Fitting a nanobody to a Paenibacillus carbohydrate-binding domain

A glutamine, set beside a tyrosine in a helix, marks the site on a Paenibacillus carbohydrate-binding domain-containing protein against which a nanobody was modelled. All structures and binding changes described here were predicted by computation, not observed in experiments.

Target sequence: MRYVCRKVEGPIESVKWDGLEAVSLVQVVSGEAARLQTSVKVCWSEDALMVRFDCEDDHRVATMTERDAPLYQEDVVEIFLDAAGKGRQYREFVISPRNIVYDASIGNDGEGNIDINVGWNAEGLQTSVIEGESGAWACELYIPFINFDAVPVVGTEWRSNMYRIDDDKQGNRHFWSWSPIGSVHFHLPKHFGTLVFAE

Starting nanobody: QVQLVESGGGLVRTGGSLRLSCAASGSTSSNSMVKWYRQAPGLQREWIATITSRGGTRYASSVEGRFTGSRENEETVYLYLNNLEPEDTAVYYCEVFVYLTYEFYWGQGTQVTVSS

Predicted complex (target, then binder):
């Protein structure tokens, strides 16, 4: 799966999201349609990657209030960013509907051993959650490139996936992704999609 | 690698109370989430409660107000069953989700029997 990430000017507040192409999240295991629509748009500037999730919702479960709490036990959106593209070291960003942030640096040896450094915190990360109508919400992320080993240029490719976890009123947890991976195990980078940095 | 033991079931009269426990051993350093289910004879397993690693709780409507979950520590979660009714008769199971490995573990269950 590929997404063309367009370069934009100015701060995230000036991004014209309506002019950007969206991807929709699907069931992470099957690739079938999700019960609630989640649309994601990605663009970039000289200094940062900028991401917007637009989430349909009917029931929110978000009780945690501490930075780097284990938010993935409840409702979240997530983006994984593998700038080197080798599936070995990548960044994980998790945002709850309460705008609580979990970020981590991930080491993955490709043999089932995963090292999660929750003590890593992205410098200059900005996040917001915007209320919509009928229970819907949106999440925006501004992720400075200083948090990665290299600044992208036009033609750069990153490996990435985008996720949502949704807990319904019957206690069922739903797992959705941009690139389906056949399992609820989100740390399978061989199944990630590709962000293509373009003008 | 995680072993779960439910306990605290038994025979009680209508209106009685029990405290169930879910004790995990093994990989106890993980941020685990615990869900309680029950299964009455001839019926499908029913979710009844969720307790997060931070002690947040959610309940099915069938038990809300009567059942209370709490986390004692990283290894042990309790479910307090109050004002029990014959319809609460079931085998009660805990499920532990371990985030580090994305693995689900189940116990063998504990029987709760509510007599009229």
């Amino acid at each position: 799966m590929r997404y063309v990430c367009r370069k934009v000017e100015g701060p995230i507040e000036s991004v014209k999201w309506d002019g950007l192409e969206a991807v929709s999240l699907v069931q992470v295991v099957s690739g079938e349609a999700a019960r609630l629509q989640t649309s994601v748009k990605v663009c970039w500037s000289e200094d940062a990657l900028m991401v917007r999730f637009d989430c349909e919702d009917d029931h929110r479960v978000a009780t945690m209030t501490e930075r780097d709490a284990p938010l993935y036990q409840e409702d979240v959106v997530e983006i994984f960013l593998d700038a080197a593209g080798k599936g070995r070291q990548y960044r994980e960003f998790v945002i709850s509907p309460r705008n609580i942030v979990y970020d981590a640096s991930i080491g993955n040896d490709g043999e089932g051993n995963i090292d999660i450094n929750v003590g890593w915190n992205a410098e200059g990360l900005q996040t917001s959650v915007i209320e919509g109508e009928s229970g819907a919400w949106a999440c925006e992320l501004y992720i400075p490139f200083i948090n990665f080993d290299a600044v992208p240029v036009v033609g750069t490719e990153w490996r990435s996936n985008m996720y949502r976890i949704d807990d319904d009123k019957q206690g069922n947890r739903h797992f959705w992704s941009w690139s389906p991976i056949g399992s609820v195990h989100f740390h399978l980078p061989k199944h990630f999609g590709t962000l293509v940095f373009a003008e | 690698q995680v072993q779960l033991v439910e306990s605290g079931g038994g025979l009680v009269r209508t209106g009685g109370s029990l405290r169930l426990s879910c004790a995990a051993s093994g990989s106890t350093s993980s941020n685990s989430m615990v869900k309680w289910y029950r299964q009455a004879p001839g019926l499908q397993r029913e979710w009844i409660a969720t307790i997060t690693s931070r002690g947040g709780t959610r309940y099915a409507s069938s038990v809300e107000g009567r059942f209370t979950g709490s986390r004692e520590n990283e290894e042990t979660v309790y479910l307090y069953l109050n004002n029990l009714e014959p319809e609460d008769t079931a085998v009660y199971y805990c499920e532990v989700f371990v985030y580090l490995t994305y693995e689900f573990y189940w116990g063998q269950g504990t029987q709760v029997t509510v007599s009229s």

Numbering runs sequentially along each chain, without an antibody numbering scheme, and all mutations belong to the nanobody. At the start, its CDR1 and CDR2 loops met the target's Gln73, CDR3 reached the target's Tyr72, Ile116 and the loop from Val184 to His187, and framework Trp47 rested against the target's Gln170 and Gly171. This design was the first running best, and each mutant was built on the running best of the moment.

Judged against the running best, Thr52Arg/Arg58Lys/Tyr99Met conferred greatly diminished predicted binding. In CDR2, Thr52 had packed against the target's Met64 and Glu74, and Arg58 had formed a salt bridge with its Asp167. In CDR3, Tyr99 had lain against the target's Tyr72. Lysine preserves charge but not arginine's reach, and a long arginine may have crowded position 52. The mutant could not be placed reliably, however, so the cause remained open.

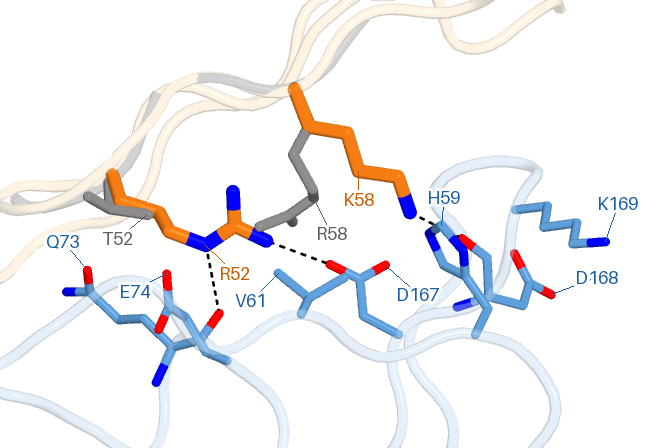
Thr52Arg and Arg58Lys near the target's Val61, Glu74 and Asp167, with old side chains gray, new ones orange and target residues blue. Here and below, any dashes link polar atoms that lie close in one sampled model; some don't hold up in repeat predictions, and the text doesn't count them.

The CDR3 mutant Phe97Gln/Tyr99Trp/Tyr102His was predicted to be highly detrimental to binding. Gln97 gained a hydrogen bond to the target's Arg173, while Trp99 bonded to its Tyr72 but lost the bond to its Glu92. His102 kept the target's Val184 and Phe186 and reached Phe175, but left His185 and His187. CDR2 also lost some packing. The contacts offered no clear explanation for so large a decline, and new hydrogen bonds were evidently no guarantee of improvement.

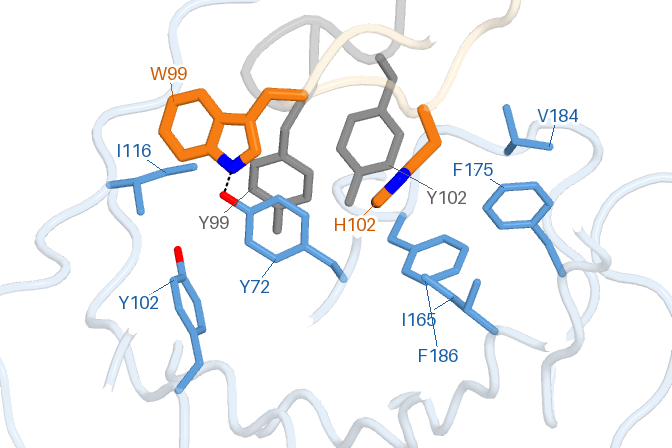
Tyr102His and Tyr99Trp with the target's Tyr72, Ile116, Phe175, Val184 and Phe186.

With Asn31Asp/Met33Leu/Tyr99His, the modelled complex seemed more tightly bound, and this became the running best. In CDR1, Asn31 had made a backbone hydrogen bond to the target's Gln73, whereas Asp31 packed against its Tyr72 and hydrogen-bonded to it. Leu33 retained methionine's contacts with the target's Gln73 and Arg173, and His99 stayed against Tyr72 while giving up the bond to Glu92. A carboxylate is a good partner for a tyrosine hydroxyl, and leucine is less flexible than methionine, but neither contribution was isolated.

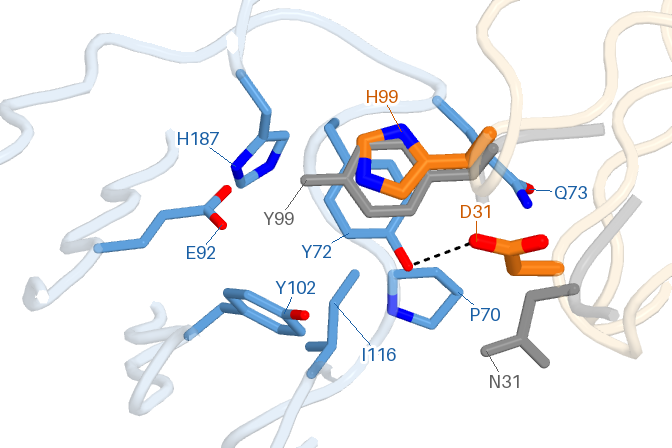
Asn31Asp and Tyr99His around the target's Tyr72, Gln73 and Glu92.

For Ser32Leu/Leu33Tyr/Ser53Val, predicted binding moved sharply downward. All the replaced residues had faced the target's Gln73: Ser32 grazed it, Leu33 packed against it, and Ser53 in CDR2 hydrogen-bonded to it through both backbone and side chain. No dependable binding arrangement emerged. Valine lacks serine's hydroxyl, and the added CDR1 bulk may have left too little room for the glutamine.

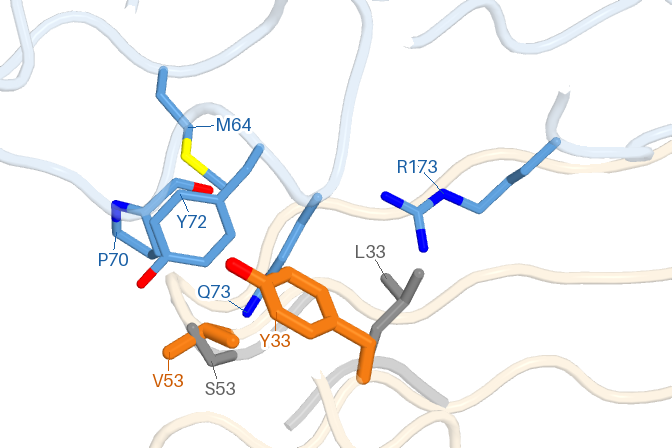
Leu33Tyr and Ser53Val laid onto the earlier design's pose, near the target's Gln73 and Arg173.

Compared with the running best, Ser32Val/Leu33Pro/Phe104Ser gave much weaker predicted binding. Pro33 still met the target's Gln73 but no longer reached its Arg173. Val32 and CDR3's Ser104 lost the light contacts of their predecessors, and Asp31 came away from the target's Tyr72. Proline is short and constrains the backbone, so it may have both removed packing and displaced CDR1.

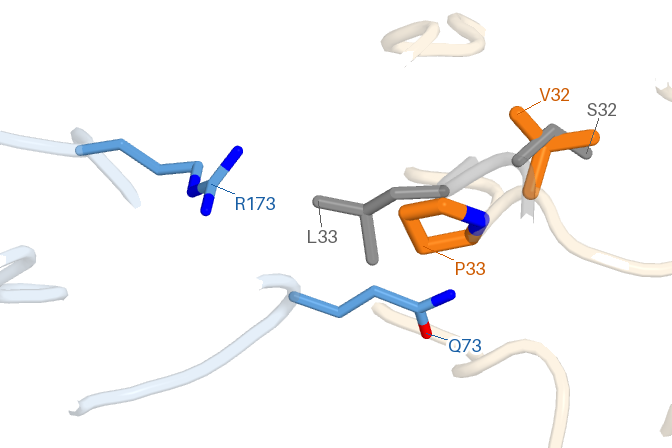
Leu33Pro and Ser32Val beside the target's Gln73 and Arg173.

Leu33Pro/Thr52Ser/Phe104Arg was likely, by the prediction, to be very harmful to binding. Ser52, lacking threonine's methyl group, only brushed the target's Met64 and Glu74, and Arg104 found no lasting partner. Once again Pro33 missed the target's Arg173 and Asp31 left its Tyr72. The repetition cast suspicion on proline, although both mutants had also lost Phe104.

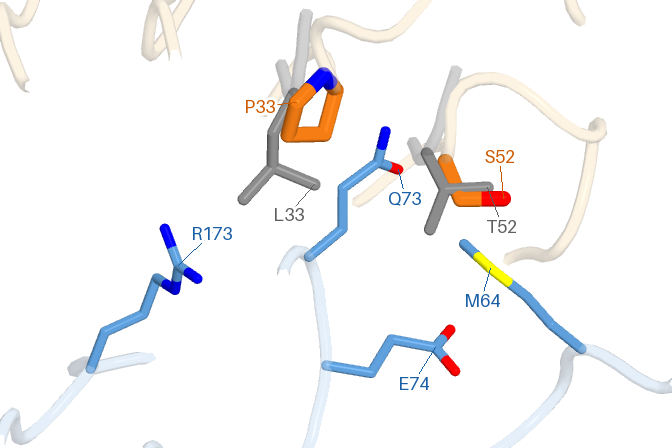
Thr52Ser and Leu33Pro with the target's Met64, Gln73, Glu74 and Arg173.

With Leu33Ala/Ser53Ala/Phe104Arg, the computed complex seemed far more loosely bound. Its orientation was too uncertain for new contacts to be assigned. The alanines removed most of the side chain lying between the target's Gln73 and Arg173, along with the hydroxyl that bonded to Gln73. Trimming the nanobody here plausibly cost both packing and polar recognition, though Arg104 may have contributed.

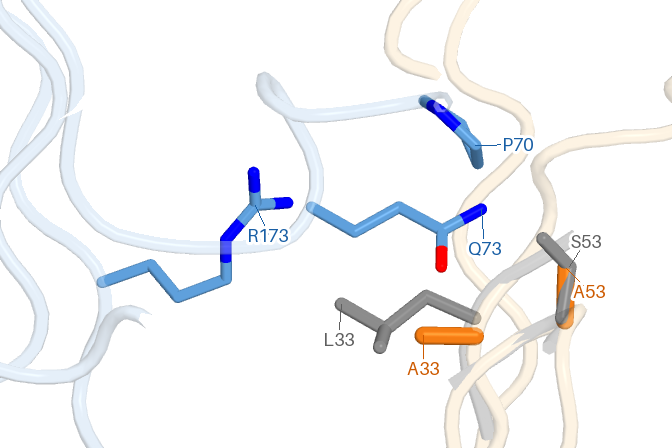
Leu33Ala and Ser53Ala laid onto the earlier design's pose, near the target's Pro70, Gln73 and Arg173.

Leu33Arg/Lys35Leu/Tyr102Leu sent predicted binding steeply downward. Lys35 in CDR1 had hydrogen-bonded to the backbone of the target's Gly171 and packed on its Arg173, while Tyr102 had covered the target's Val184, His185 and His187. This mutant also lacked a trustworthy placement. Leucine cannot supply lysine's hydrogen bond, and Arg33 would have brought a positive charge beside the target's Arg173.

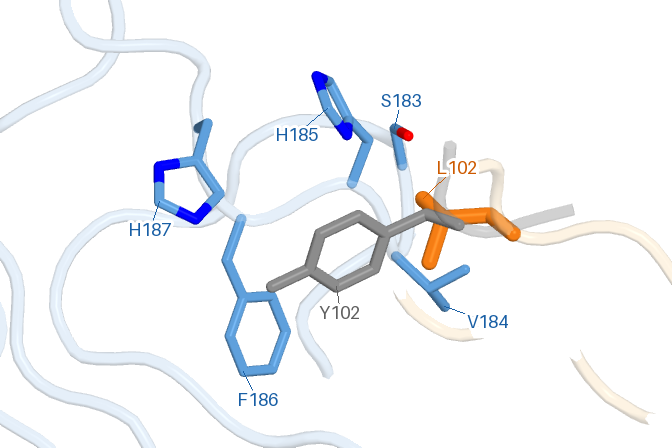
Tyr102Leu beside the target's residues Ser183 to His187.

Relative to the running best, Leu33Tyr/Lys35His conferred diminished predicted binding. The nanobody adopted a different orientation, with Tyr33 against the target's Ile116 and His35 packed on its Pro70 and bonded to its Tyr72. Their former contacts with the target's Gln73, Gly171 and Arg173 were gone. The rings apparently fitted the original arrangement less well than leucine and the long, slender lysine.

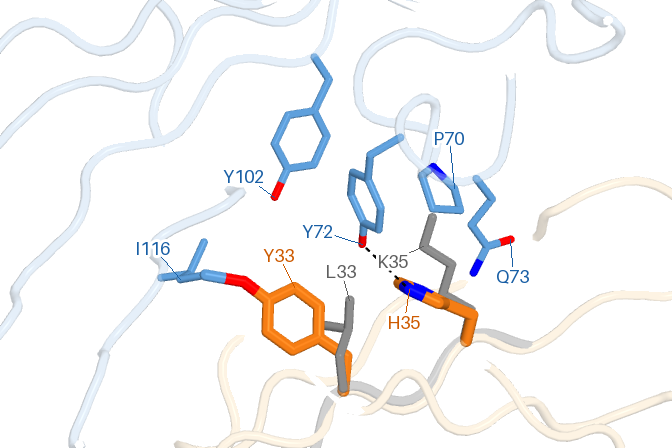
Lys35His and Leu33Tyr near the target's Pro70, Tyr72 and Ile116, with the old binder laid onto the new pose.

Arg54Leu/His99Phe was predicted to be about neutral for binding and was not kept. In CDR2, Arg54 had packed on the target's Pro70, and Leu54 added the neighbouring Met64, a natural partner for a nonpolar side chain. Phe99 kept the target's Tyr72 and reached its Gln73, but Leu33 lost contact with that glutamine. Gains and losses may have cancelled.

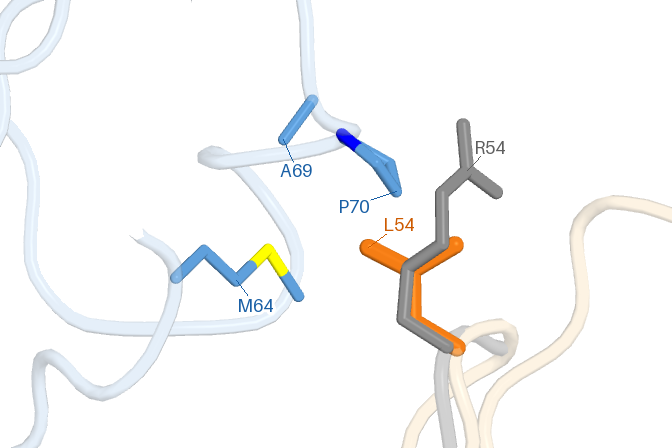
Arg54Leu with the target's Met64, Ala69 and Pro70.

With Thr52Asn/Tyr102Gly, the modelled complex seemed more tightly bound, and both mutations were carried forward. Asn52 kept threonine's packing on the target's Met64 and formed a hydrogen bond to its Glu74, for which an amide is a suitable donor. Gly102 surrendered most of tyrosine's contacts, but Phe97 now packed against the target's Arg173, Phe175 and Val184. Removing one ring may have let another settle onto the target, although the two mutations were not tested separately.

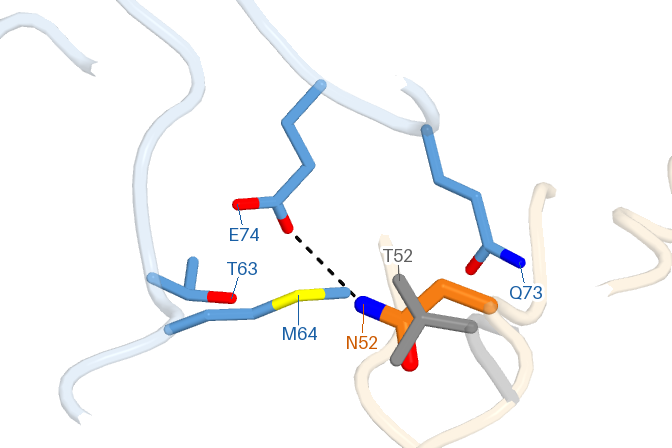
Thr52Asn among the target's Thr63, Met64, Gln73 and Glu74.

For Ser32Pro/Val34Ser/Arg54Leu, the direction of predicted binding was upward, and the mutant became the running best. Leu54 again extended its packing from the target's Pro70 to Met64, while Asn52 lost its bond to the target's Glu74. Pro32 only grazed the target's Gln73, as serine had, and position 34 stayed clear of the target. Since Leu54 had brought no net gain alongside Phe99, the CDR1 mutations may have helped by shaping the loop, but the contacts could not settle this.

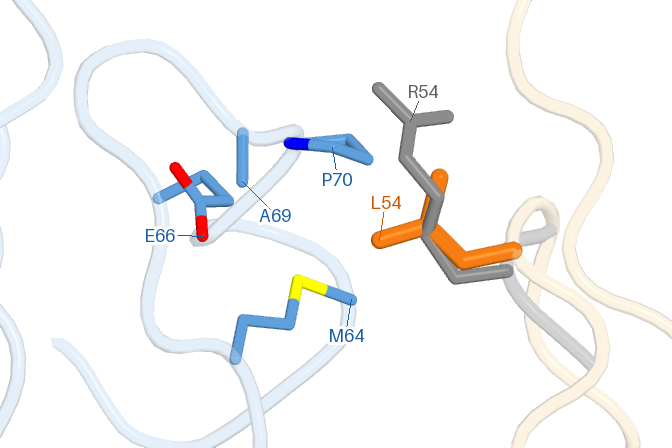
Arg54Leu near the target's Met64, Glu66, Ala69 and Pro70.

Judged against the running best, Phe97Leu/Thr101Val/Phe104Tyr reduced predicted binding. Phe97 had packed on the target's Phe175 and Val184, whereas Leu97 merely skimmed its Arg173. The other CDR3 positions remained peripheral, with Val101 near the target's His185 and Tyr104 near its Phe175 and Val184. Loss of the broad aromatic face at 97 was the likeliest cause.

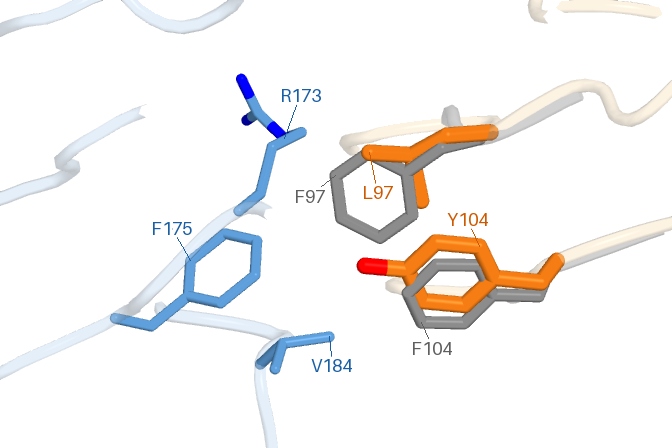
Phe97Leu and Phe104Tyr with the target's Arg173, Phe175 and Val184.

Thr28Ile/Val98Gln/Phe104Tyr was expected to leave binding essentially unchanged and was set aside. Position 28 in CDR1 and position 98 in CDR3 had no persistent target contact before or after, and Tyr104 stayed at the rim. Pro32 gained a backbone hydrogen bond to the target's Gln73 without evident benefit. The tolerance of Tyr104 here strengthened the suspicion that Leu97 had caused the preceding decline.

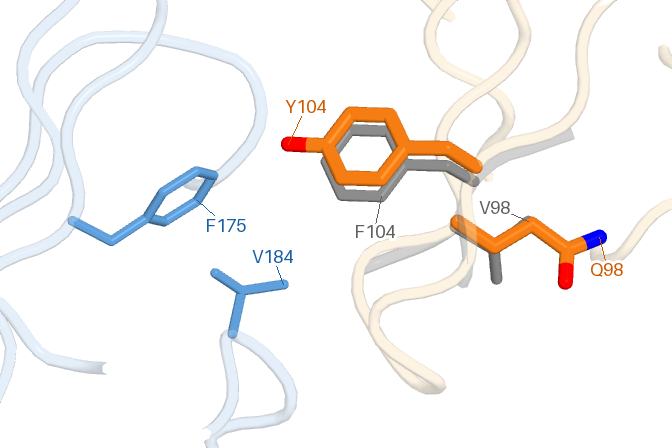
Phe104Tyr and Val98Gln with the target's Phe175 and Val184.

With Asn52Tyr/Ser53Phe/Gly102Ser, the predicted complex seemed much more loosely bound. Tyr52 left the target's Met64 for its Gln73 and Glu74, and Phe53 kept the backbone bond to Gln73 but lost the side-chain one. Ser102 gained a hydrogen bond to the target's His185. Meanwhile Leu54, Phe97 and His99 lost packing on the target's Met64, Phe175 and Phe186, respectively. The larger side chains may have pushed their neighbours away from these nonpolar surfaces.

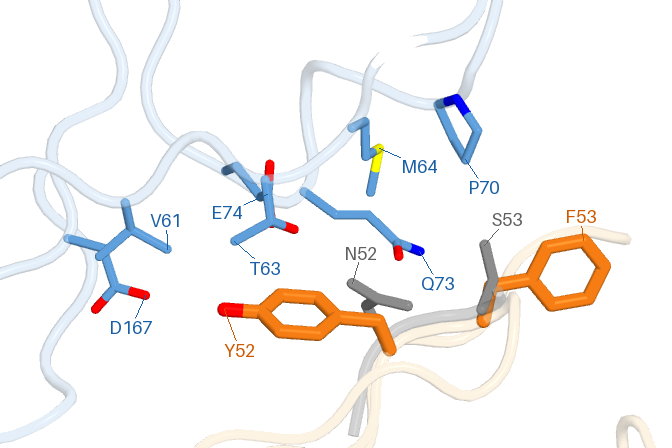
Asn52Tyr and Ser53Phe near the target's Met64, Pro70, Gln73 and Glu74.

Asn52Trp/Leu100Ile/Phe104Met moved predicted binding downward. Trp52 spread over the target's Val61, Met64, Gln73 and Glu74 and bonded to the Gln73 backbone, but Leu54 again lost Met64. In CDR3, Ile100 preserved leucine's packing on the target's Ile114 and Ile116 and its backbone bond to the target's His185, while Met104 drifted out of contact. A large ring at 52 may have gained its own contacts at a neighbour's expense.

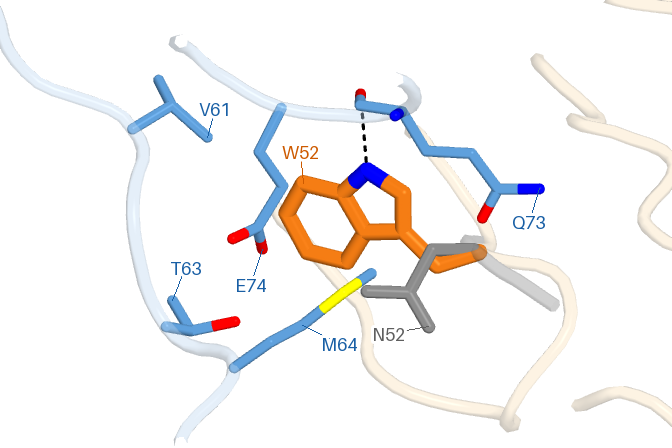
Asn52Trp among the target's Val61, Thr63, Met64, Gln73 and Glu74.

The best design overall therefore carried Asn31Asp/Ser32Pro/Met33Leu/Val34Ser/Thr52Asn/Arg54Leu/Tyr99His/Tyr102Gly. It was predicted to bind far better than the starting nanobody, with a confidently modelled interface.

Final nanobody: QVQLVESGGGLVRTGGSLRLSCAASGSTSSDPLSKWYRQAPGLQREWIATINSLGGTRYASSVEGRFTGSRENEETVYLYLNNLEPEDTAVYYCEVFVHLTGEFYWGQGTQVTVSS

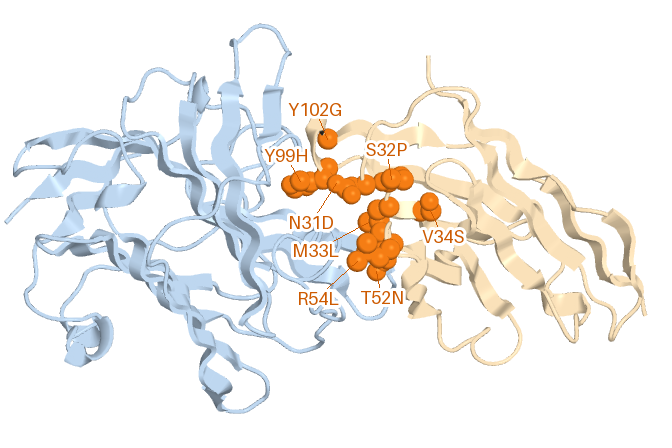
The whole final complex, with the target pale blue, the nanobody pale orange and the side chains that differ from the start as orange spheres.

Because the mutations came in groups, the preferences of single positions remained inferences. Around the target's Tyr72 and Gln73, the predictions favored a hydrogen-bonding aspartate at nanobody position 31, a small hydroxyl at 53 and a modest ring such as histidine at 99. They favored leucine at 33, between the target's Gln73 and Arg173, and lysine at 35 to reach its Gly171 backbone. Trp47, which was never varied, and Arg58, paired with the target's Asp167, completed that flank.

The target's nonpolar patches were best served in the models by a compact asparagine at 52 and leucine at 54 over Met64 and Pro70, phenylalanine at 97 against Phe175 and Val184, and an aliphatic side chain at 100 against Ile114 and Ile116. Glycine at 102 appeared to leave room for Phe97. The predictions argued against proline, alanine, arginine or tyrosine at 33, large side chains at 52, and loss of the Lys35 amine, the Ser53 hydroxyl or the Phe97 ring. Above all, they disfavored added bulk that won new contacts while displacing established ones.